Engineer: The target is the Rab GTPase-activating protein tbc-8 of Caenorhabditis elegans: INTKEVRRMAWPYLLGLFEWNESPESRLEQFTSQYWQDIEEWRVLEAEVRRRDEEAFRAARARKAASPVREESCDVFEDPNEPTCSQHYDRENLITLFRANLHRIDKDVERCDRNLMFFSNKDNLESLRRVMYTYVRRNLEEGYTQGMCDLLAPLLVTFEDEALTLECFSLLMLRQRGKFPQRPGMSKCLLNLRSLIQVVDPQIYALISDIDYAQALSFAFRWFLLDFKRELSYECTYKVWEVIWAAQ

The starting nanobody is: EVQLVESGGRLVRTGGSLRLSCAASGYQFDWHAMGWFRQAPGKEREVVAAITWSGDSTYYADSVKGRFTISRDNAKNTVYLQMNSLKPEDTAVYYCARDESHVIDFYTPSAYDYWGQGTQVTVSS

Here is the predicted structure of the unmutated complex.
């Protein structure tokens, strides 16, 4: 039996999208229909973002012609503000916030796992971009955080279904929120690692005890941030993720 | 992987014409602005021309305005530099570059994250 086919069937249940006794066919159709409706909505926003990139180019060209002494990039982009108490975004604020996120997504998608044959196909990169855009559009208050593509890519490779991938990723992100951005959960993971080292190898523990915990265990920071994704091969990553998901 | 491969550089006489091509692969070509840069011996790399992802807007350095034309063909993932009325001071290695993040600081090499290997253009008297 193909391990990928088994994962395709099991991962939605392990992540909690479906109950173990559930036959999910109508829900899968609903997910697909909603996914493409979401894409139609944000494509309008994406077109406006690209138009603003054109305007920014023209503005920079005009400034270069008028004054050659431009010392640093001076876009009028502010940090994406946390949502105000306001009950709605006006269109300008929505476009500005979406633009900042899309630029960050584009940068990471193009660098994510580029040594895999799956992502040598430009259609698969476009799929990764679409799912990530759709997720961030649904979750603008949190926005895009570096590393999200590293968690999304293995799901897309496994499912080869954008809508299912989005729904499973959304559940995965709920459980990851304690690690992003720099929440107490990361400190707890590092302290638990320290305690495990004390039990397993007291000689290493003694060495670590003489130096600052953050420095001593900084090598493990990436492990917990990305659920070991960047430290292991894809196959090892899948096995670690399955253990983590089953423990819930 | 992102790859940019320039071609078309050669020796030409003053007043001649030359077309450079840059074949792009490994990314969504129509997401990015593209630029042509050049570096003469002993000089810093300088912008020659830039073009937006759509092709609707272009920039040319003052030294090449009216003589050079940048264009792109998004169906072929290729950016071009048509160079006319060539002068000896146009002699340089010409580089194709991809804009990093849609931030338009098109004249600064640090705004570009991937570069081709370069192609030599030599203009003789």
């Amino acid at each position: 039996i193909n391990t990928k086919e088994v994962r395709r069937m099991a991962w939605p249940y392990l992540l909690g999208l479906f109950e173990w006794n559930e036959s999910p066919e109508s829900r899968l159709e609903q997910f697909t229909s909603q996914y493409w409706q979401d894409i139609e909505e944000w494509r309008v926003l994406e077109a406006e973002v690209r138009r603003r990139d054109e305007e920014a180019f023209r503005a920079a060209r005009a400034r270069k012609a008028a004054s050659p002494v431009r010392e640093e990039s001076c876009d009028v982009f502010e940090d994406p503000n946390e949502p105000t108490c306001s009950q709605h975004y006006d269109r300008e604020n929505l476009i500005t916030l979406f633009r900042a996120n899309l630029h960050r997504i584009d940068k990471d998608v193009e660098r994510c796992d580029r040594n895999l044959m799956f992502f040598s196909n430009k259609d698969n990169l476009e799929s990764l971009r679409r799912v990530m855009y759709t997720y961030v559009r649904r979750n603008l208050e949190e926005g895009y955080t570096q590393g999200m593509c590293d968690l999304l890519a293995p799901l897309l490779v496994t499912f080869e279904d954008e809508a299912l991938t989005l729904e499973c990723f959304s559940l995965l992100m709920l459980r990851q929120r304690g690690k992003f951005p720099q929440r107490p959960g990361m400190s707890k993971c590092l302290l638990n690692l320290r305690s495990l080292i004390q039990v397993v190898d007291p000689q290493i523990y003694a060495l670590i005890s003489d130096i600052d915990y953050a420095q001593a265990l900084s090598f493990a920071f990436r492990w917990f941030l990305l659920d070991f994704k960047r430290e292991l091969s894809y196959e090892c990553t899948y096995k670690v993720w399955e253990v983590i998901w089953a423990a819930q | 992987e992102v790859q940019l491969v320039e071609s078309g550089g050669r020796l030409v006489r003053t007043g001649g014409s030359l077309r450079l091509s840059c074949a792009a692969s490994g990314y969504q070509f129509d997401w990015h602005a593209m630029g042509w840069f050049r570096q003469a011996p002993g000089k810093e790399r300088e912008v020659v021309a830039a073009i937006t992802w759509s092709g609707d807007s272009t920039y040319y350095a003052d030294s090449v305005k009216g003589r050079f034309t940048i264009s792109r063909d998004n169906a072929k993932n290729t950016v071009y530099l048509q160079m006319n009325s060539l002068k000896p001071e146009d002699t340089a290695v010409y580089y194709c570059a991809r804009d990093e993040s849609h931030v338009i600081d098109f004249y600064t090499p640090s705004a570009y994250d991937y570069w081709g290997q370069g192609t030599q253009v030599t203009v003789s008297s």

Analyst: Every structure and outcome here is a computed prediction, with no measurement behind it.

Engineer: Numbering each chain sequentially, the first variant changes the binder's Y to E at position 59, in CDR2. Y59 rests against target F57, R61 and K64. What happens?

Analyst: It is far less likely to bind, by the model, and finds no reliable pose. Glutamate might seem suited to two basic neighbors, but charge apparently cannot replace the ring's packing.

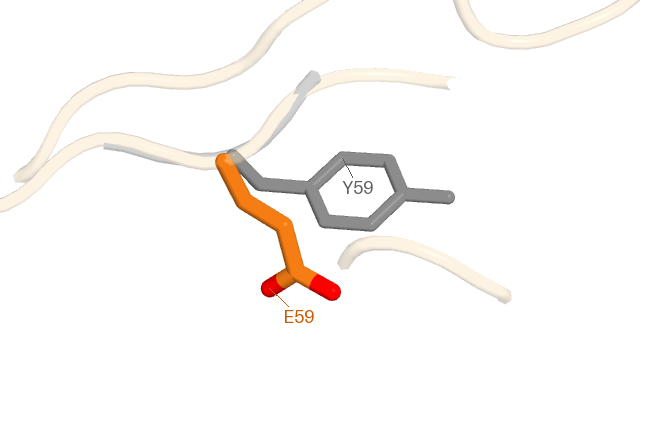
Y to E at position 59, with the old binder laid onto the new pose; close-ups show old side chains in gray, new ones in orange and any target residues in blue. Only one of the repeated predictions is pictured each time, with dashes for its possible hydrogen bonds; the text follows the consensus of the predictions, so the two can differ.

Engineer: What about S to H at position 54 with Y to F at position 59? Binder S54 hydrogen-bonds to target E54.

Analyst: The pair is predicted to weaken binding greatly, leaving the placement uncertain. Histidine may crowd E54, or the tyrosine hydroxyl may matter; the effects cannot be separated.

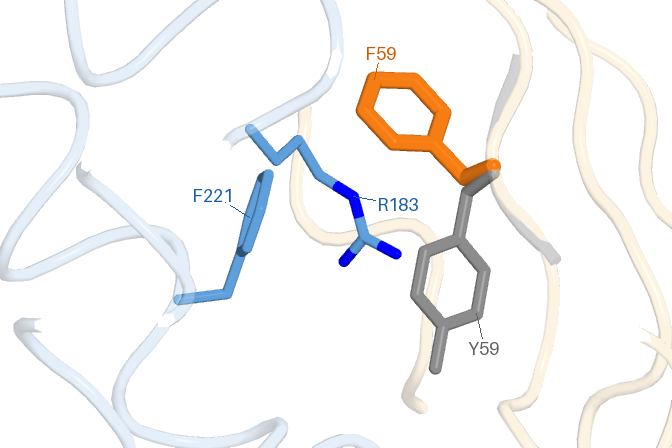
Y to F at position 59, overlaid in the new pose, with target R183 and F221.

Engineer: Next comes T to S at position 52 with Y to W at position 59. Binder T52 hydrogen-bonds to target E54 and lies against both it and F57.

Analyst: This variant is predicted to bind more tightly and replaces the start as the incumbent. S52 keeps the hydrogen bond and the F57 contact, while W59 covers target R61 and K64. Salt bridges also appear from binder D30 to target R50 and from binder D105 to target R63. The smaller serine and broader ring may together seat the loops better.

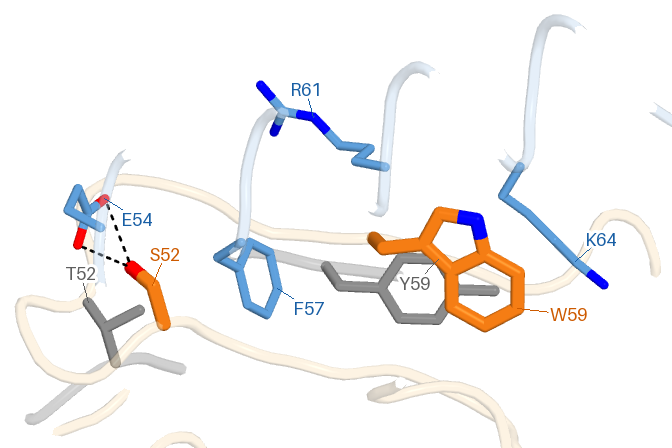
Y to W at position 59 and T to S at position 52, with target E54, F57, R61 and K64.

Engineer: From there, take A to D at position 50 and W to Y at position 59. Binder A50, in CDR2, touches target F57.

Analyst: Predicted binding is much weaker, with no dependable pose. Burying a carboxylate against phenylalanine is probably costly, though losing tryptophan may contribute.

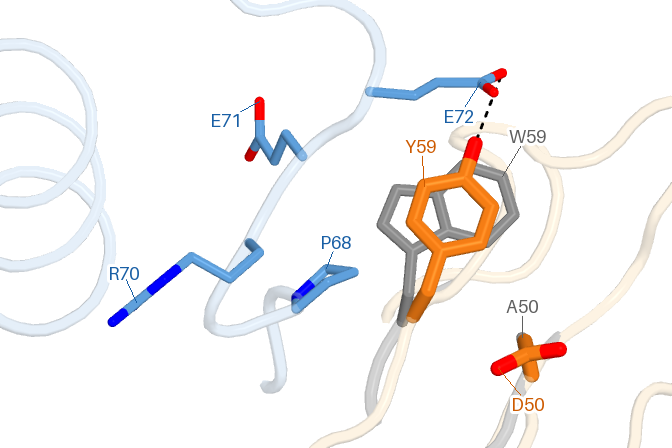
W to Y at position 59 and A to D at position 50, overlaid in the new pose, with target P68, R70, E71 and E72.

Engineer: And S to E at position 52, which contacts target E54 and F57, again with W to Y at position 59?

Analyst: The model makes binding far less likely and cannot place the nanobody with confidence. Replacing a hydroxyl partner of E54 with another acid plausibly causes repulsion, but that substitution is not isolated.

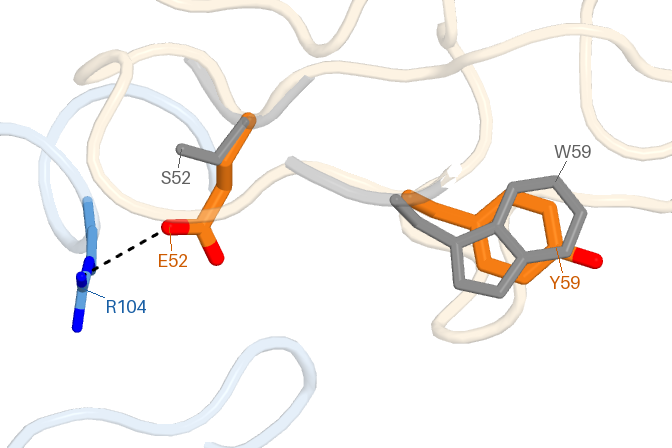
S to E at position 52 and W to Y at position 59, overlaid in the new pose, with target R104.

Engineer: Suppose W to Y at position 59 comes with A to G at position 50, removing the methyl beside target F57.

Analyst: That is predicted to bind far more weakly, with no settled pose. The methyl may supply useful packing. However, these three variants all restore Y59, which could be a shared cause.

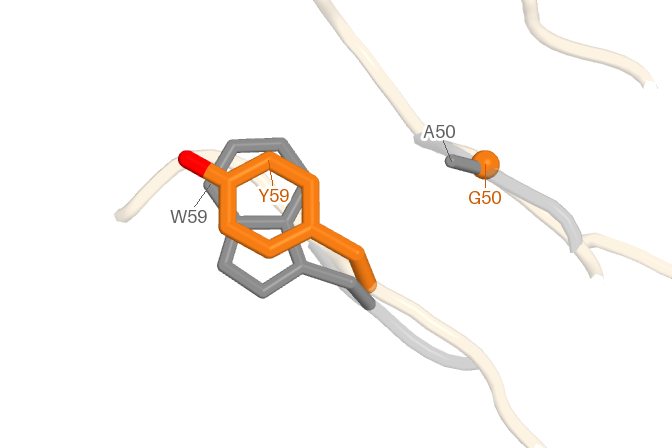
W to Y at position 59 and A to G at position 50, overlaid in the new pose.

Engineer: What does W to R at position 59 do alone? The tryptophan lies along target R61 and K64.

Analyst: It is predicted to weaken binding sharply, and no convincing arrangement emerges. Arginine probably sacrifices packing while bringing positive charge to an already positive patch.

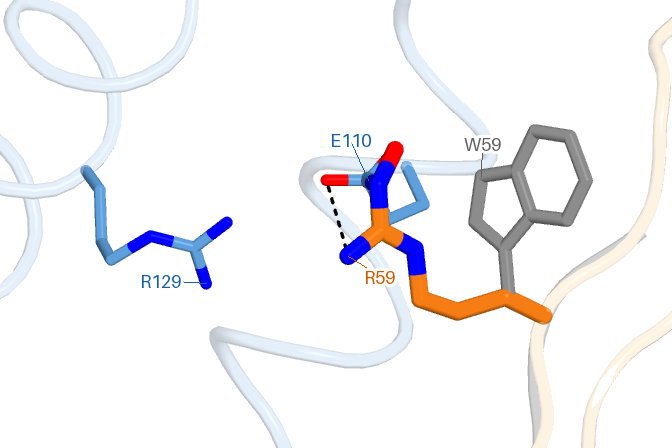
W to R at position 59, overlaid in the new pose, with target E110 and R129.

Engineer: In CDR3, consider V to G at position 103. The valine has no consistent contact with the target.

Analyst: This one is more likely to bind, by the model, and becomes the incumbent. G103 only grazes target A56, F57 and A60, while binder I104 gains a backbone hydrogen bond to target R63. Binder W31 moves from target E46 to D106 and R129, and the salt bridges of binder D30 and D105 disappear. Glycine may let the loop settle more comfortably, though the contacts alone don't explain the gain.

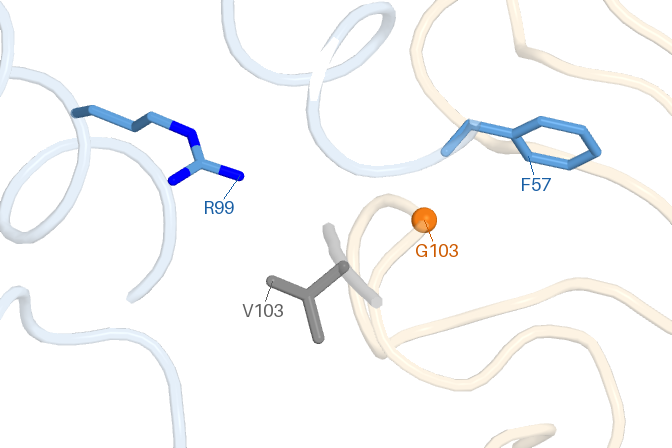
V to G at position 103, with target F57 and R99.

Engineer: Now combine S to K at position 57, W to V at position 59 and I to D at position 104. Binder S57 hydrogen-bonds to target E54 and touches F57; the other two meet target R61, K64 and R63.

Analyst: The combination is predicted to bind much more weakly, without a trustworthy pose. Lysine may disrupt the close bonding around E54, and valine offers less surface than tryptophan, but no single cause is established.

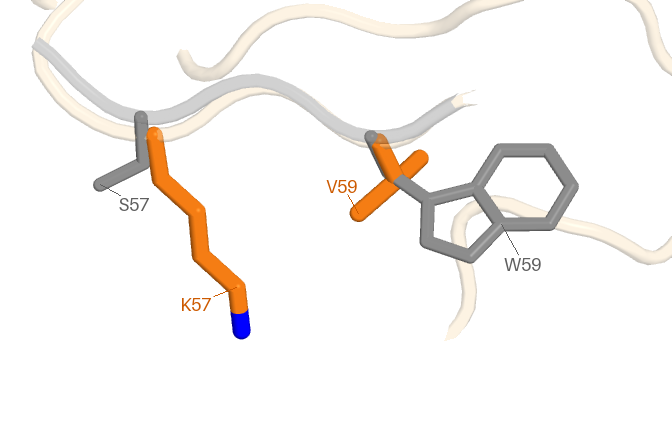
S to K at position 57 and W to V at position 59, overlaid in the new pose.

Engineer: How about Q to R at position 28, H to Y at position 102 and I to E at position 104? Binder Q28, in CDR1, brushes target E126, H102 rests on target H103, and I104 has its backbone bond to target R63.

Analyst: Together they are predicted to strengthen binding, and all three carry forward. R28 forms a salt bridge with target D106, hydrogen-bonds to Y133 and lies against R129 despite their like charges. Y102 touches target D53 as well as H103. E104 keeps the backbone bond, meets target A56 and pairs with R99. Binder D30 regains target R50, and binder W31 returns to target E46. Better charge matching and broader packing may share the credit.

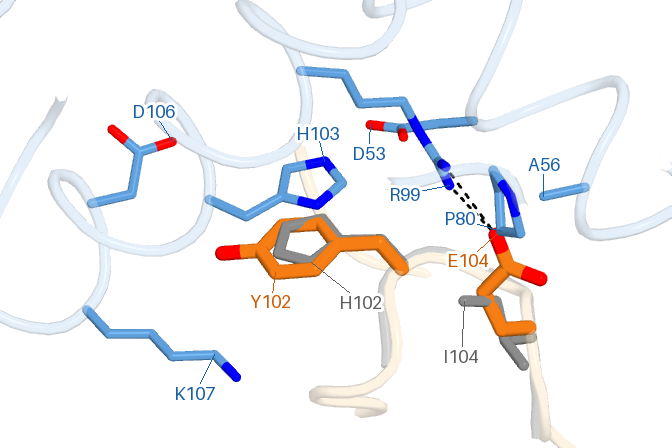
H to Y at position 102 and I to E at position 104, with target residues including D53, A56, R99 and H103.

Engineer: Back in CDR2, take D to Y at position 56, S to H at position 57 and W to Q at position 59. Binder D56 sits near the like-charged target E54, S57 bonds to that glutamate, and W59 covers target R61 and K64.

Analyst: Predicted binding is about the same, so the incumbent stays. Y56 skims E54, H57 lies against target E54, F57 and R58, and Q59 touches F57 and hydrogen-bonds to the backbone of F57 and R58. Binder W53 gains bonds to E54, while binder T58 loses its bond to R61. Gains and losses seem to cancel, so in this company position 59 need not be aromatic.

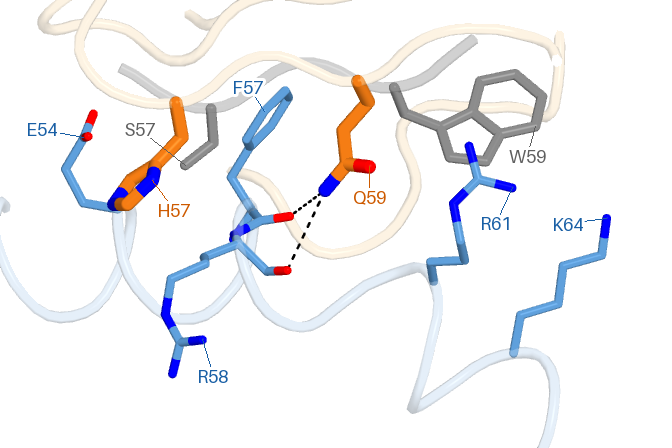
S to H at position 57 and W to Q at position 59, with target E54, F57, R58, R61 and K64.

Engineer: What of R to Q at position 28 and E to V at position 104? The old residues form salt bridges with target D106 and R99, respectively.

Analyst: The variant is about as likely to bind, by the model, and is not kept. Q28 hydrogen-bonds to D106, V104 retains the backbone bond to target R63, and binder Y27 gains contact with target V109 and E110. Those two salt bridges appear replaceable.

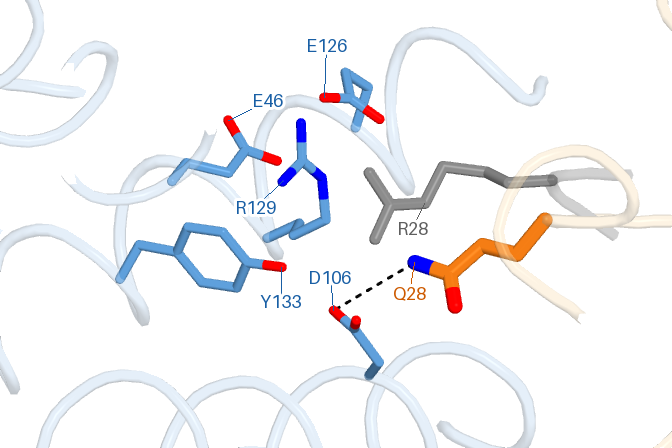
R to Q at position 28, with target E46, D106, E126, R129 and Y133.

Engineer: Consider Y to Q at position 102 with F to E at position 106. Binder Y102 meets target D53 and H103, and F106 sits against target F57, A60 and R61.

Analyst: It is predicted to bind more weakly than the incumbent. Q102 keeps H103 and adds a backbone bond to target R99 but loses D53, while E106 retains only F57. Reduced aromatic packing is the likely cost, at either position or both.

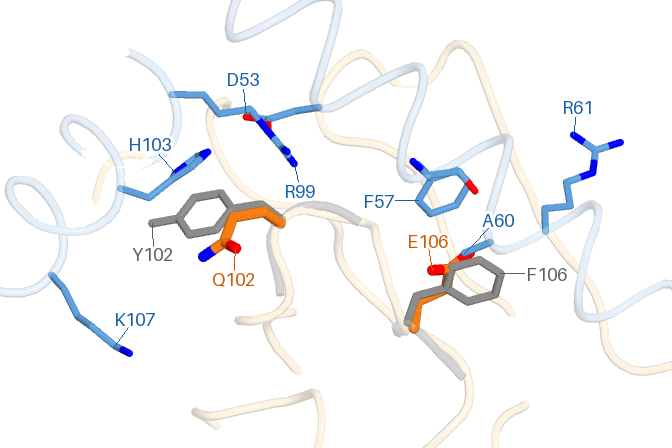
Y to Q at position 102 and F to E at position 106, with target residues including D53, F57, A60, R61 and H103.

Engineer: And R to Q at position 28, A to E at position 50 and Y to H at position 102? On the target, the first contacts D106, R129 and Y133, the second F57, and the third D53 and H103.

Analyst: These are predicted to weaken binding greatly, and the pose shifts. E50 still touches F57 and forms salt bridges with target R61 and K64, Q28 bonds to target E126, and H102 bonds to target H103 and D106. Binder T58 and E104 lose their backbone bonds. Since Q28 and H102 are tolerated in earlier incumbents, suspicion falls on E50, which may displace the binder.

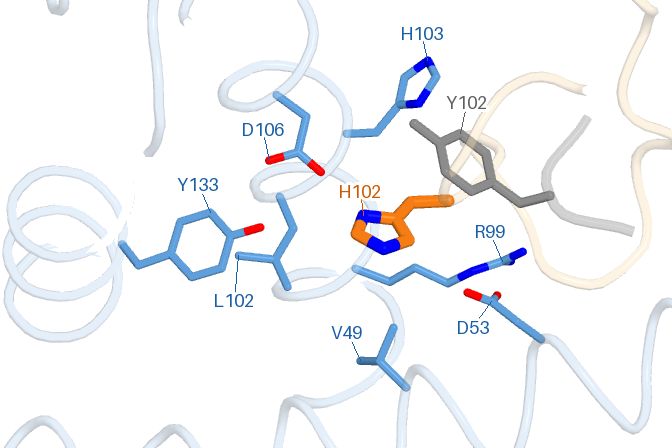
Y to H at position 102, overlaid in the new pose, with target residues including D53, L102, H103 and D106.

Engineer: Which design is best overall?

Analyst: The incumbent carrying R28, S52, W59, Y102, G103 and E104 is predicted to bind far more tightly than the start, with a confidently modelled interface. Its sequence is: EVQLVESGGRLVRTGGSLRLSCAASGYRFDWHAMGWFRQAPGKEREVVAAISWSGDSTWYADSVKGRFTISRDNAKNTVYLQMNSLKPEDTAVYYCARDESYGEDFYTPSAYDYWGQGTQVTVSS

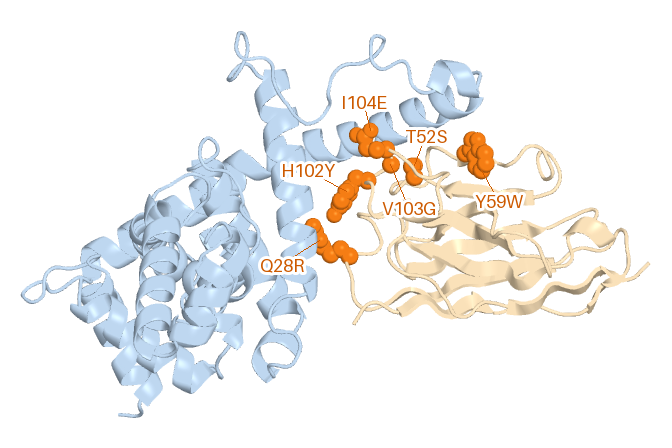
The whole final complex, with the target pale blue, the binder pale orange and side chains that differ from the start as orange spheres.

Engineer: What does this target want from a binder?

Analyst: The predictions favor a close fit along the target helix bearing E54 and F57. That means small hydrogen-bonding residues at binder positions 52, 54 and 57, and alanine at 50. Position 59 suits tryptophan against target R61 and K64, although glutamine serves alongside binder Y56 and H57. In CDR3, they favor aromatics at 102 and 106, glycine at 103 and a backbone bond from 104 to target R63. Binder R28 and E104 match nearby charges but can be exchanged together for glutamine and valine.

The clearest thing to avoid is charge of either sign at position 59. Acids at 50, 52 and 106 also look unfavorable, though they appear only in combinations. Extra salt bridges do not ensure tighter predicted binding when the fit around target F57 is disturbed.